# A two-helix minibinder against an isochorismatase family protein

The starting design is a 74-residue minibinder, two helices joined by a loop, that lies against an isochorismatase family protein from Actinospica. Nothing here was measured: structures and binding outcomes alike are computed predictions.

Target sequence: MATTLLLLDLQRGRLVAPRPVPGAARLIRVAGELLERARAAGVAIVHVRHGGVEGDPDVPGTPGWELYHPIIEGEHVLDAPDADAFAGTDLAALLPPRSIVLTAGLVSDVRVRATVLAGLRQGYEMRLVQGAHAAYDGGGRSAGEIVTRVELELEAAGTKLVNPHGRLF

Starting design: LLSPAERRAAGRLLRKALRERARILAAFKREVARRGHRYDMNSDEDYDELQRLLAPMYRAYRRGVRRAFRELRR

Folding the sequences together gives this model.
């Protein structure tokens, strides 16, 4: 059972108009359910935010930068300067050594990928919720293909893919 | 360090896993194309159905990857 829920970059700029990730409405629902279940289980919750530059949908101080799901007291928020959320943050200090970390969020092929790989290198049991991460179309691939490729890559690297409807906490 | 025999065994496992990955990606593309505009990425039902169809391939891939990791890490 996971001891930490790690939510990556679930920010309004990529979840709501004008340019939400494909599948954003489903991701909002699944992430909200993960939050409810983690809160009920007393699991540690860490939210990570990206700070975009001019022209990005998530520039600090704009509505797009704000986390979509309300945060409650006792939850942690980290502003991560690199794709790897461990880099330049206190994330490792919030995680018990070798603990089980359940991961969801945006975007599959950048923040999610980099953070999960870094967690594996640092000895955590990284778990990724299938259907709770998303990407934009790019590089001649659809969003769905990118999501699938990332899941297969991360599983090959040692990540456990988990069903959002199963027992998580 | 891996012996020549261990390197060959790890290579076989990796190639098998890559074939399963290719089959999953091809099956994903084929099923999405077959559904056309009816496939809705926001639909739990559509997502769950596609995942159910792919599940046996994911299980085979997972088994192959776990074996390959075991050989590489010793």
């Amino acid at each position: 059972m996971a001891t930490t829920l790690l939510l990556l970059d679930l920010q309004r700029g990529r979840l709501v108009a004008p340019r939400p990730v494909p599948g954003a409405a489903r991701l909002i629902r699944v992430a909200g359910e993960l939050l409810e279940r983690a809160r009920a289980a007393g699991v540690a919750i860490v939210h990570v935010r990206h700070g975009g530059v001019e022209g990005d949908p998530d520039v600090p101080g704009t509505p797009g930068w704000e986390l979509y799901h309300p945060i409650i007291e006792g939850e942690h928020v980290l502003d991560a300067p690199d794709a790897d959320a461990f880099a330049g943050t206190d994330l490792a200090a919030l995680l018990p050594p070798r603990s089980i970390v359940l991961t969801a969020g945006l975007v599959s092929d950048v923040r999610v990928r980099a953070t999960v790989l870094a967690g594996l290198r640092q000895g955590y049991e990284m778990r990724l919720v299938q259907g709770a991460h998303a990407a934009y179309d790019g590089g001649g691939r659809s969003a769905g293909e990118i999501v699938t490729r990332v899941e297969l890559e991360l599983e090959a690297a040692g990540t456990k893919l988990v069903n959002p409807h199963g027992r998580l906490f | 360090l891996l012996s020549p025999a261990e390197r060959r065994a790890a290579g076989r496992l990796l190639r098998k896993a890559l074939r399963e990955r290719a089959r999953i990606l091809a099956a994903f593309k084929r099923e999405v194309a077959r559904r056309g505009h009816r496939y809705d990425m926001n639909s739990d039902e559509d997502y769950d159905e596609l995942q159910r169809l792919l599940a046996p391939m994911y299980r085979a891939y997972r088994r192959g990857v776990r074996r390959a990791f075991r050989e590489l890490r010793r």

Both binder helices meet the target helix running from Gly144 to Ala157. The first contributes Arg21, Ile24, Leu25, Phe28 and Lys29. From the second, Tyr58 and Tyr61 rest against target Leu152, Arg62 forms a salt bridge with target Glu155, and Val65 and Phe69 cover target Ala156.

At another patch, the binder's loop residues Met41 and Asn42 meet the target around Pro22 to Ala25. Nearby, binder Asp44 pairs with target Arg26 and Arg29, and binder Tyr47 reaches target Gly131.

Each variant is made from, and compared with, the best design so far, called the incumbent. All substitutions are in the binder.

## The second helix and the tail

What is the net effect on binding of Asp48→Ala?

Result: A large predicted loss. Asp48, in the second helix, only grazes target Arg26 and His165, yet without it the binder cannot be placed reliably. Its negative charge may complement Arg26, but such light contacts do not explain the size of the loss.

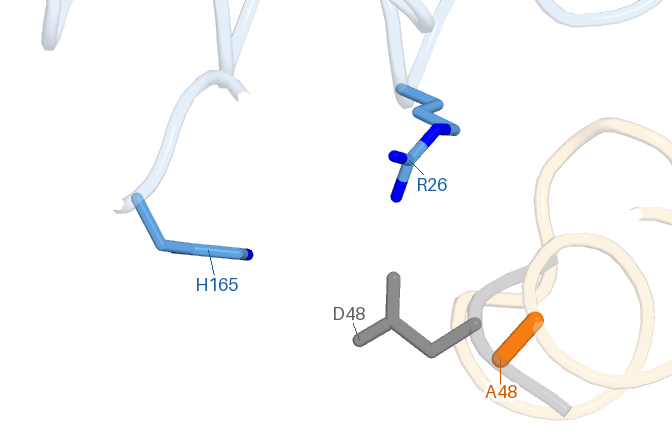
Asp48→Ala, with the old side chain in gray, the new one in orange, and target Arg26 and His165 in blue. In every panel, a dashed line is a polar contact in that particular model; the description keeps to bonds found in a majority of the models.

Would the Ala60→Thr variant bind better or worse than the incumbent?

Result: Better, by prediction. Neither residue keeps a contact with the target from this second-helix position, so the interface offers no direct explanation. Thr60 is carried forward in the new incumbent.

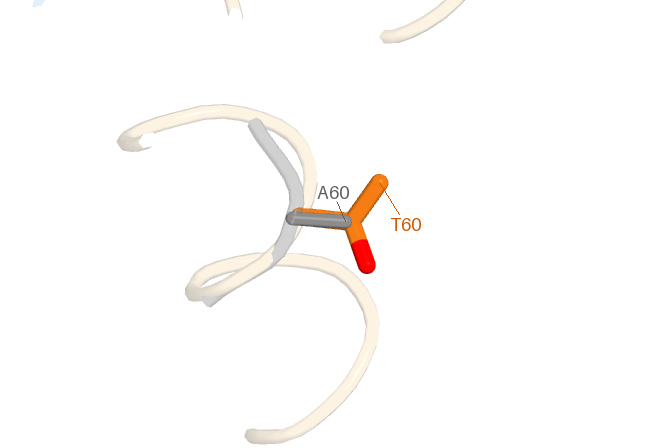
Ala60→Thr, with no target residue near enough to show.

What do Leu72→Ile and Arg74→Gln together do to the interaction?

Result: They are predicted to loosen it greatly. Both positions, at the binder's C-terminal end, lack lasting target contacts before and after. Elsewhere, binder Asn42 trades a hydrogen bond to the backbone of target Ala24 for one to that of Arg26, which hardly accounts for the drop. The pair is discarded.

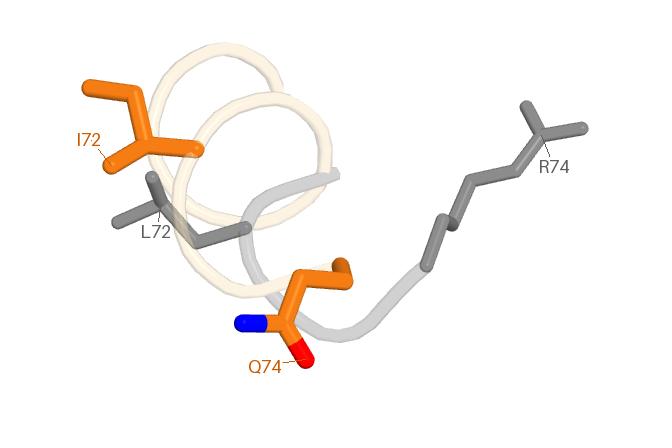
Leu72→Ile and Arg74→Gln, with no target residue in range.

## The face around target Leu152

Does binding survive Tyr47→Thr and Tyr58→Gln intact?

Result: No, predicted binding weakens. Thr47 still touches target Arg26 and now hydrogen-bonds to it, but loses the tyrosine's contact and hydrogen bond with the backbone of target Gly131. Tyr58 hydrogen-bonds to target Glu151 and lies against Leu152 and Leu161, whereas Gln58 merely brushes target Gln130. The smaller side chains probably lack the rings' reach and nonpolar surface, though their effects cannot be separated. Both tyrosines stay.

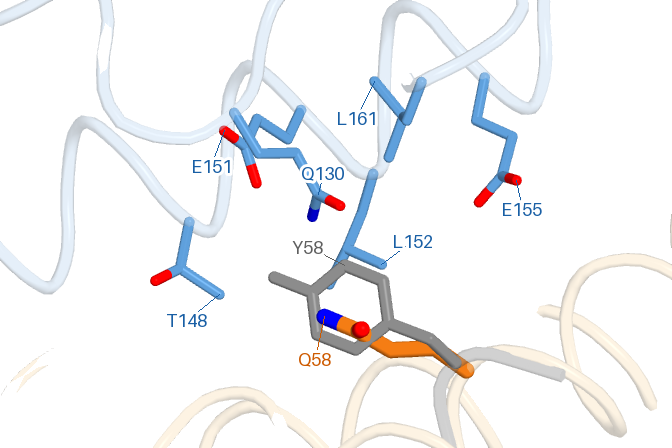
Tyr58→Gln among target Gln130, Thr148, Glu151, Leu152, Glu155 and Leu161.

On balance, how does binding change with Leu25→Tyr and Tyr61→Gly?

Result: A large computed loss, with no dependable bound arrangement. In the incumbent, Leu25 nestles against target Thr148, Arg149 and Leu152, while Tyr61 touches Leu152 and hydrogen-bonds to its backbone. Tyrosine may crowd the first site, and glycine removes a ring and tends to destabilize helices. Either could be responsible, and neither is kept.

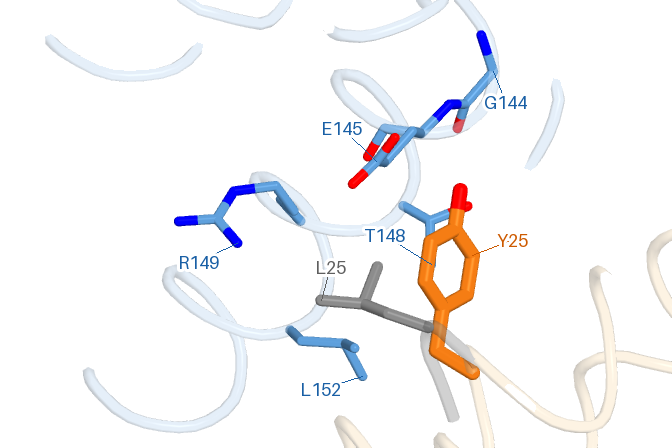
Leu25→Tyr, overlaid on the earlier design's pose, beside target Gly144, Glu145, Thr148, Arg149 and Leu152.

## The tail and the region of the connecting loop

Is Arg74→Gln alone better or worse than the incumbent?

Result: Neither; predicted binding is about the same. The terminal residue holds no target contact in either form, and a new salt bridge between binder Lys29 and target Glu145 brings no net benefit. Arg74 stays. The earlier paired loss therefore seems to stem from Leu72→Ile or from the combination.

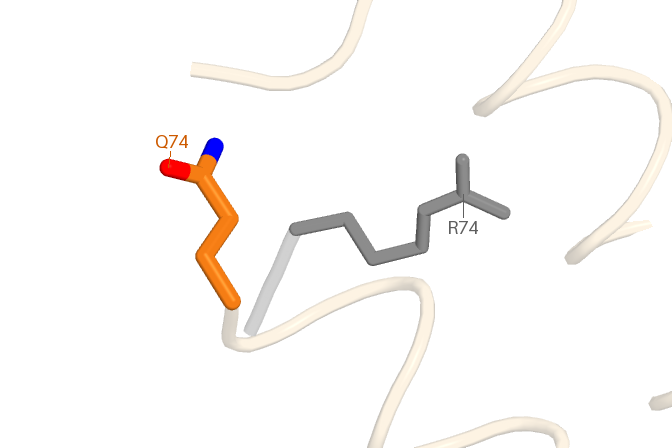
Arg74→Gln, with no target residue close by.

What does Asn42→Trp do to the interaction?

Result: It loosens the modelled interaction severely, leaving the binder's placement uncertain. Asn42 sits against target Gly23 and Ala25 and hydrogen-bonds to the backbone of Ala24 and Ala25, while its own backbone bonds to target Arg29. A small amide suits the exposed backbone at the start of a helix, and bulky tryptophan probably cannot reproduce that fit.

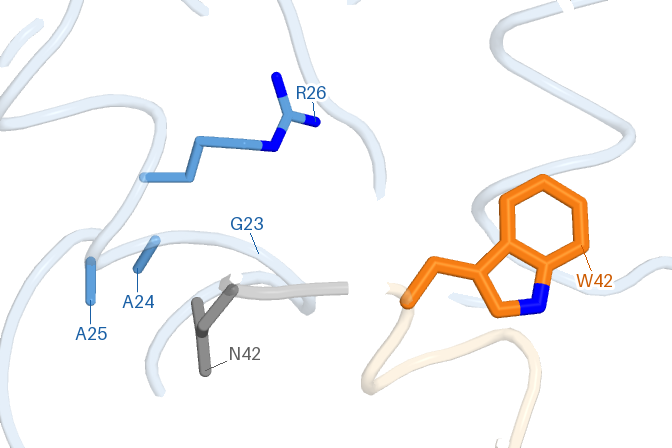
Asn42→Trp, overlaid on the earlier design's pose, with target Gly23, Ala24, Ala25 and Arg26.

Does binding come through Glu45→Arg intact?

Result: Yes, it is predicted to hold. Neither side chain engages the target from this spot early in the second helix, which may be why charge reversal is tolerated. A hydrogen bond from binder Gln51 to target Gln130 disappears without evident cost. The incumbent stands.

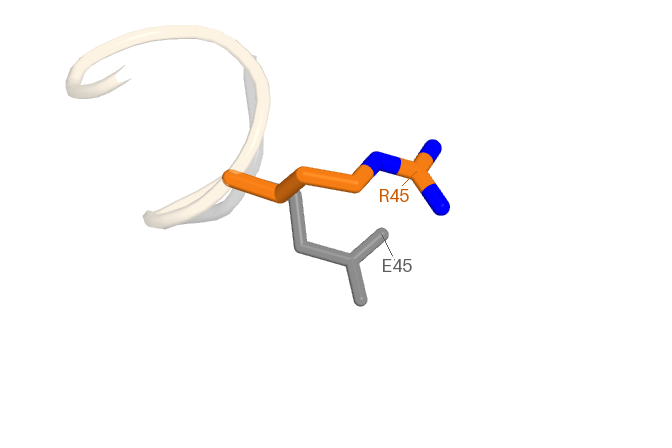
Glu45→Arg, with no target residue near enough to draw.

## The helices and the N-terminus

What is the net effect of Lys29→Arg?

Result: A large loss in expected binding. Binder Lys29 leans on target Glu145, and although arginine keeps the charge, the variant has no trustworthy docked position. Its broader tip might sit poorly near target Arg141 and Arg149, but that is conjecture.

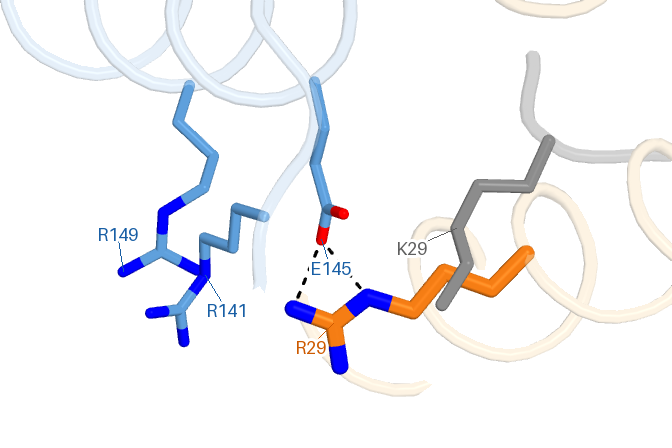
Binder Lys29→Arg near target Arg141, Glu145 and Arg149.

Would a variant with Phe28→His and Leu72→Ile bind better or worse?

Result: Far better, by prediction, and it becomes the incumbent. Phe28 touches target Gly144 and Glu145, whereas His28 has no persistent partner; position 72 has none either way. The first helix's contacts shift: binder Arg21 and Ile24 leave target Leu152, and binder Leu25 leaves target Thr148. Meanwhile, binder Leu1 gains target Leu120 and Arg121, and binder Leu2 gains target Ala157.

The benefit may come from a reseating that buries these N-terminal leucines. Neither substitution is tested alone, so neither earns sole credit, and Ile72 has also appeared in a losing pair.

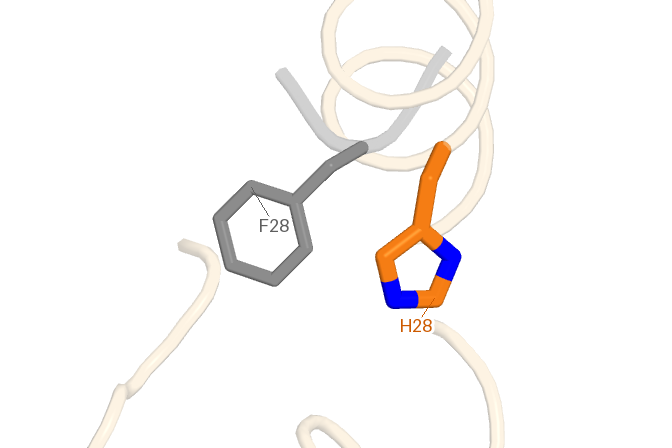
Phe28→His, with the earlier binder overlaid on the variant's pose and no target residue in range.

How do Leu2→Met and Met41→Phe affect the interaction?

Result: Not notably; the predicted interaction holds. Met2 keeps the leucine's contacts with target Ala156 and Ala157, and Phe41 covers target Pro22 as methionine does. Binder Tyr61 gains target Ala156, while binder Leu18 loses target Glu145. Both substituted sites seem to accept different hydrophobic shapes, but neither change is adopted.

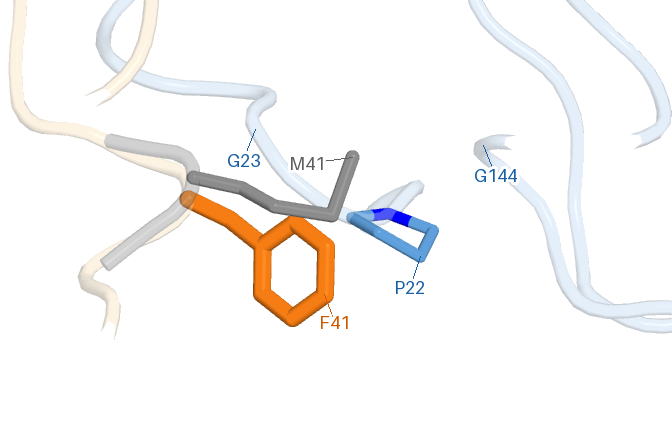
Met41→Phe beside target Pro22, Gly23 and Gly144.

Does binding withstand Leu1→Ile and Leu14→Val?

Result: Yes, computed binding is essentially intact. Ile1 keeps target Arg121 but loses Leu120, and Val14 keeps target Leu152 but loses Arg149. Binder Tyr58 also gives up its contact and hydrogen bond with target Thr148. The remaining nonpolar contacts apparently suffice, though the incumbent stays.

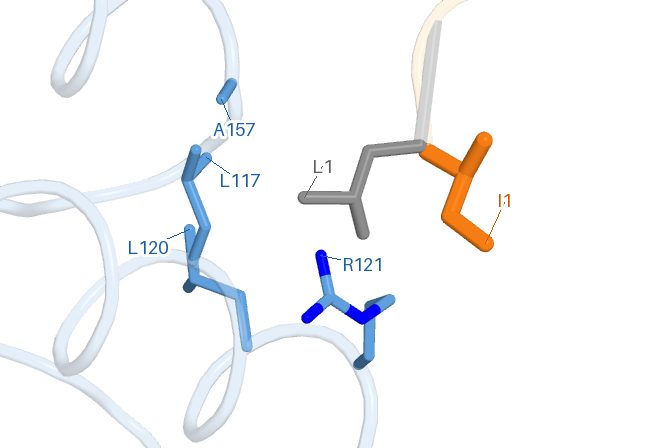
Leu1→Ile with target Leu117, Leu120, Arg121 and Ala157.

## The tyrosines and the flanks of the target helix

What is the overall effect of Tyr47→Arg with Tyr61→Phe?

Result: A large predicted loss, with no reliable binding geometry. Arg47 would put positive charge beside target Arg26, replacing a ring that lies against it and bonds to the backbone of target Gly131. Phe61 lacks the hydroxyl for bonding to the backbone of target Leu152. Either change could plausibly do the damage.

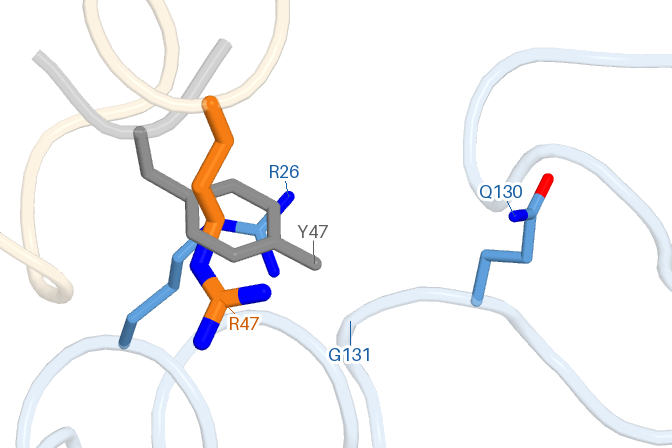
Tyr47→Arg with target Arg26, Gln130 and Gly131.

Does Ala17→Lys bind better or worse than the incumbent?

Result: Neither; the prediction is about the same. Both residues only skim target Leu152 from the first helix, so the lysine may extend into solvent. Binder Tyr61 picks up target Ala156, and binder Tyr58 loses its packing against target Thr148. Ala17 stays.

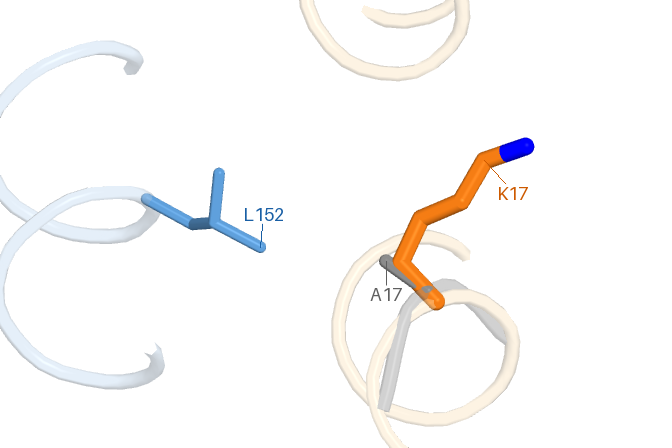
Ala17→Lys next to target Leu152.

What happens to the interaction with Leu14→Ile and Leu18→Ala?

Result: Nothing notable; modelled binding holds. Ile14 retains target Arg149 and Leu152 and adds Glu153. Leu18 lies across target Glu145, Thr148 and Arg149, while alanine scarcely reaches Glu145 and Arg149. Binder Arg21 gains target Glu145, and binder Tyr58 lets go of target Thr148. Gains may offset losses, and the incumbent is unchanged.

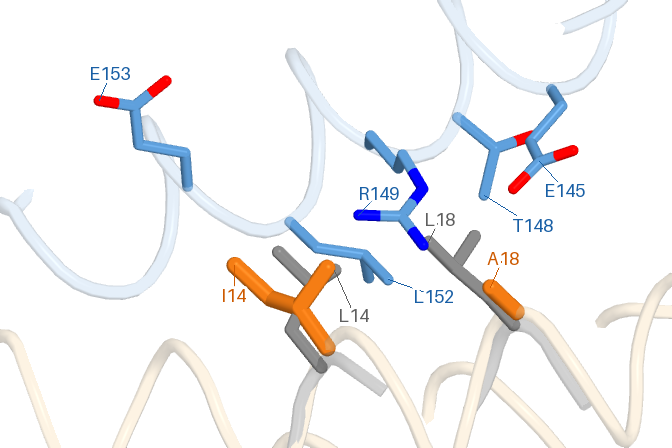
Leu14→Ile and Leu18→Ala along target Glu145, Thr148, Arg149, Leu152 and Glu153.

Does binding survive Arg62→Asn intact?

Result: Yes, by prediction, though it does not displace the incumbent. Asparagine still touches target Glu155, with a hydrogen bond replacing the salt bridge, and binder Tyr61 gains target Ala156. Positive charge seems optional here.

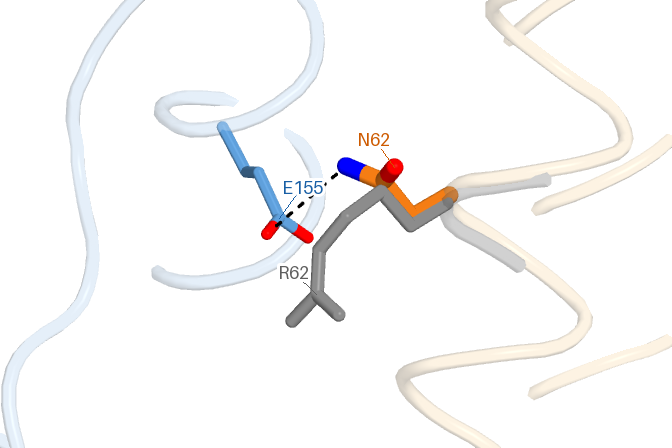
Arg62→Asn facing target Glu155.

What net change in binding comes with Arg62→Ile?

Result: No net effect is predicted, so Arg62 stays. Isoleucine rests against target Glu155 without any polar bond. Binder Leu2 loses target Ala157, and binder Tyr58 loses its hydrogen bond to target Thr148. Together with the asparagine variant, this suggests the salt bridge adds little, as is common where water competes for charged groups.

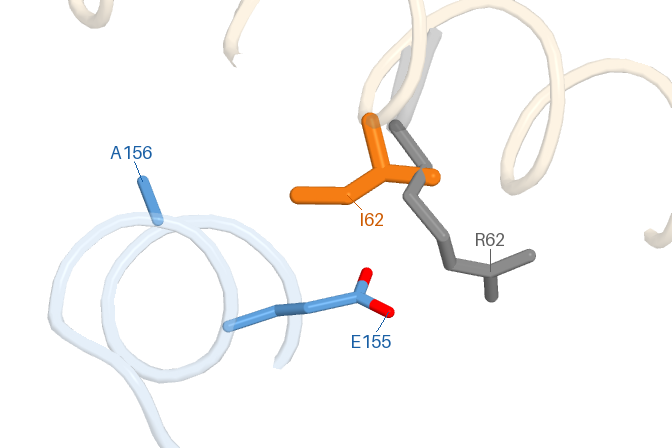
Arg62→Ile beside target Glu155 and Ala156.

## What this target wants from a binder

The best design carries Phe28→His, Ala60→Thr and Leu72→Ile. It has a confidently modelled interface and is predicted to bind far better than the start.

Final design: LLSPAERRAAGRLLRKALRERARILAAHKREVARRGHRYDMNSDEDYDELQRLLAPMYRTYRRGVRRAFREIRR

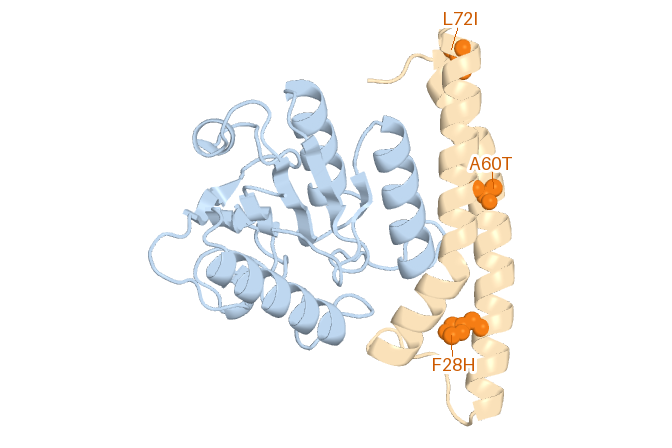
The final complex, with the target in pale blue, the binder in pale orange, and side chains that differ from the start as orange spheres.

None of the three new residues holds a target contact, so their benefit appears indirect. At the interface itself, the predictions favor a small amide at binder position 42, bonding to the backbone of target Ala24 to Arg26. They also favor tyrosines at binder positions 47, 58 and 61, which combine ring contacts with hydrogen bonds around target Gly131, Glu151 and Leu152, although these are tested only in paired substitutions.

Hydrophobic binder residues at 1, 2, 14 and 41 add contact and tolerate other nonpolar shapes. Binder Leu18, Arg21, Val65 and Phe69 complete the cover of the target helix, while position 62 accepts charged, polar or nonpolar side chains.

The predictions argue against tryptophan at binder position 42, against replacing those tyrosines, and for keeping binder Asp48 and Lys29. Those last two show that sparse contacts, or a conservative substitution, do not guarantee a harmless change.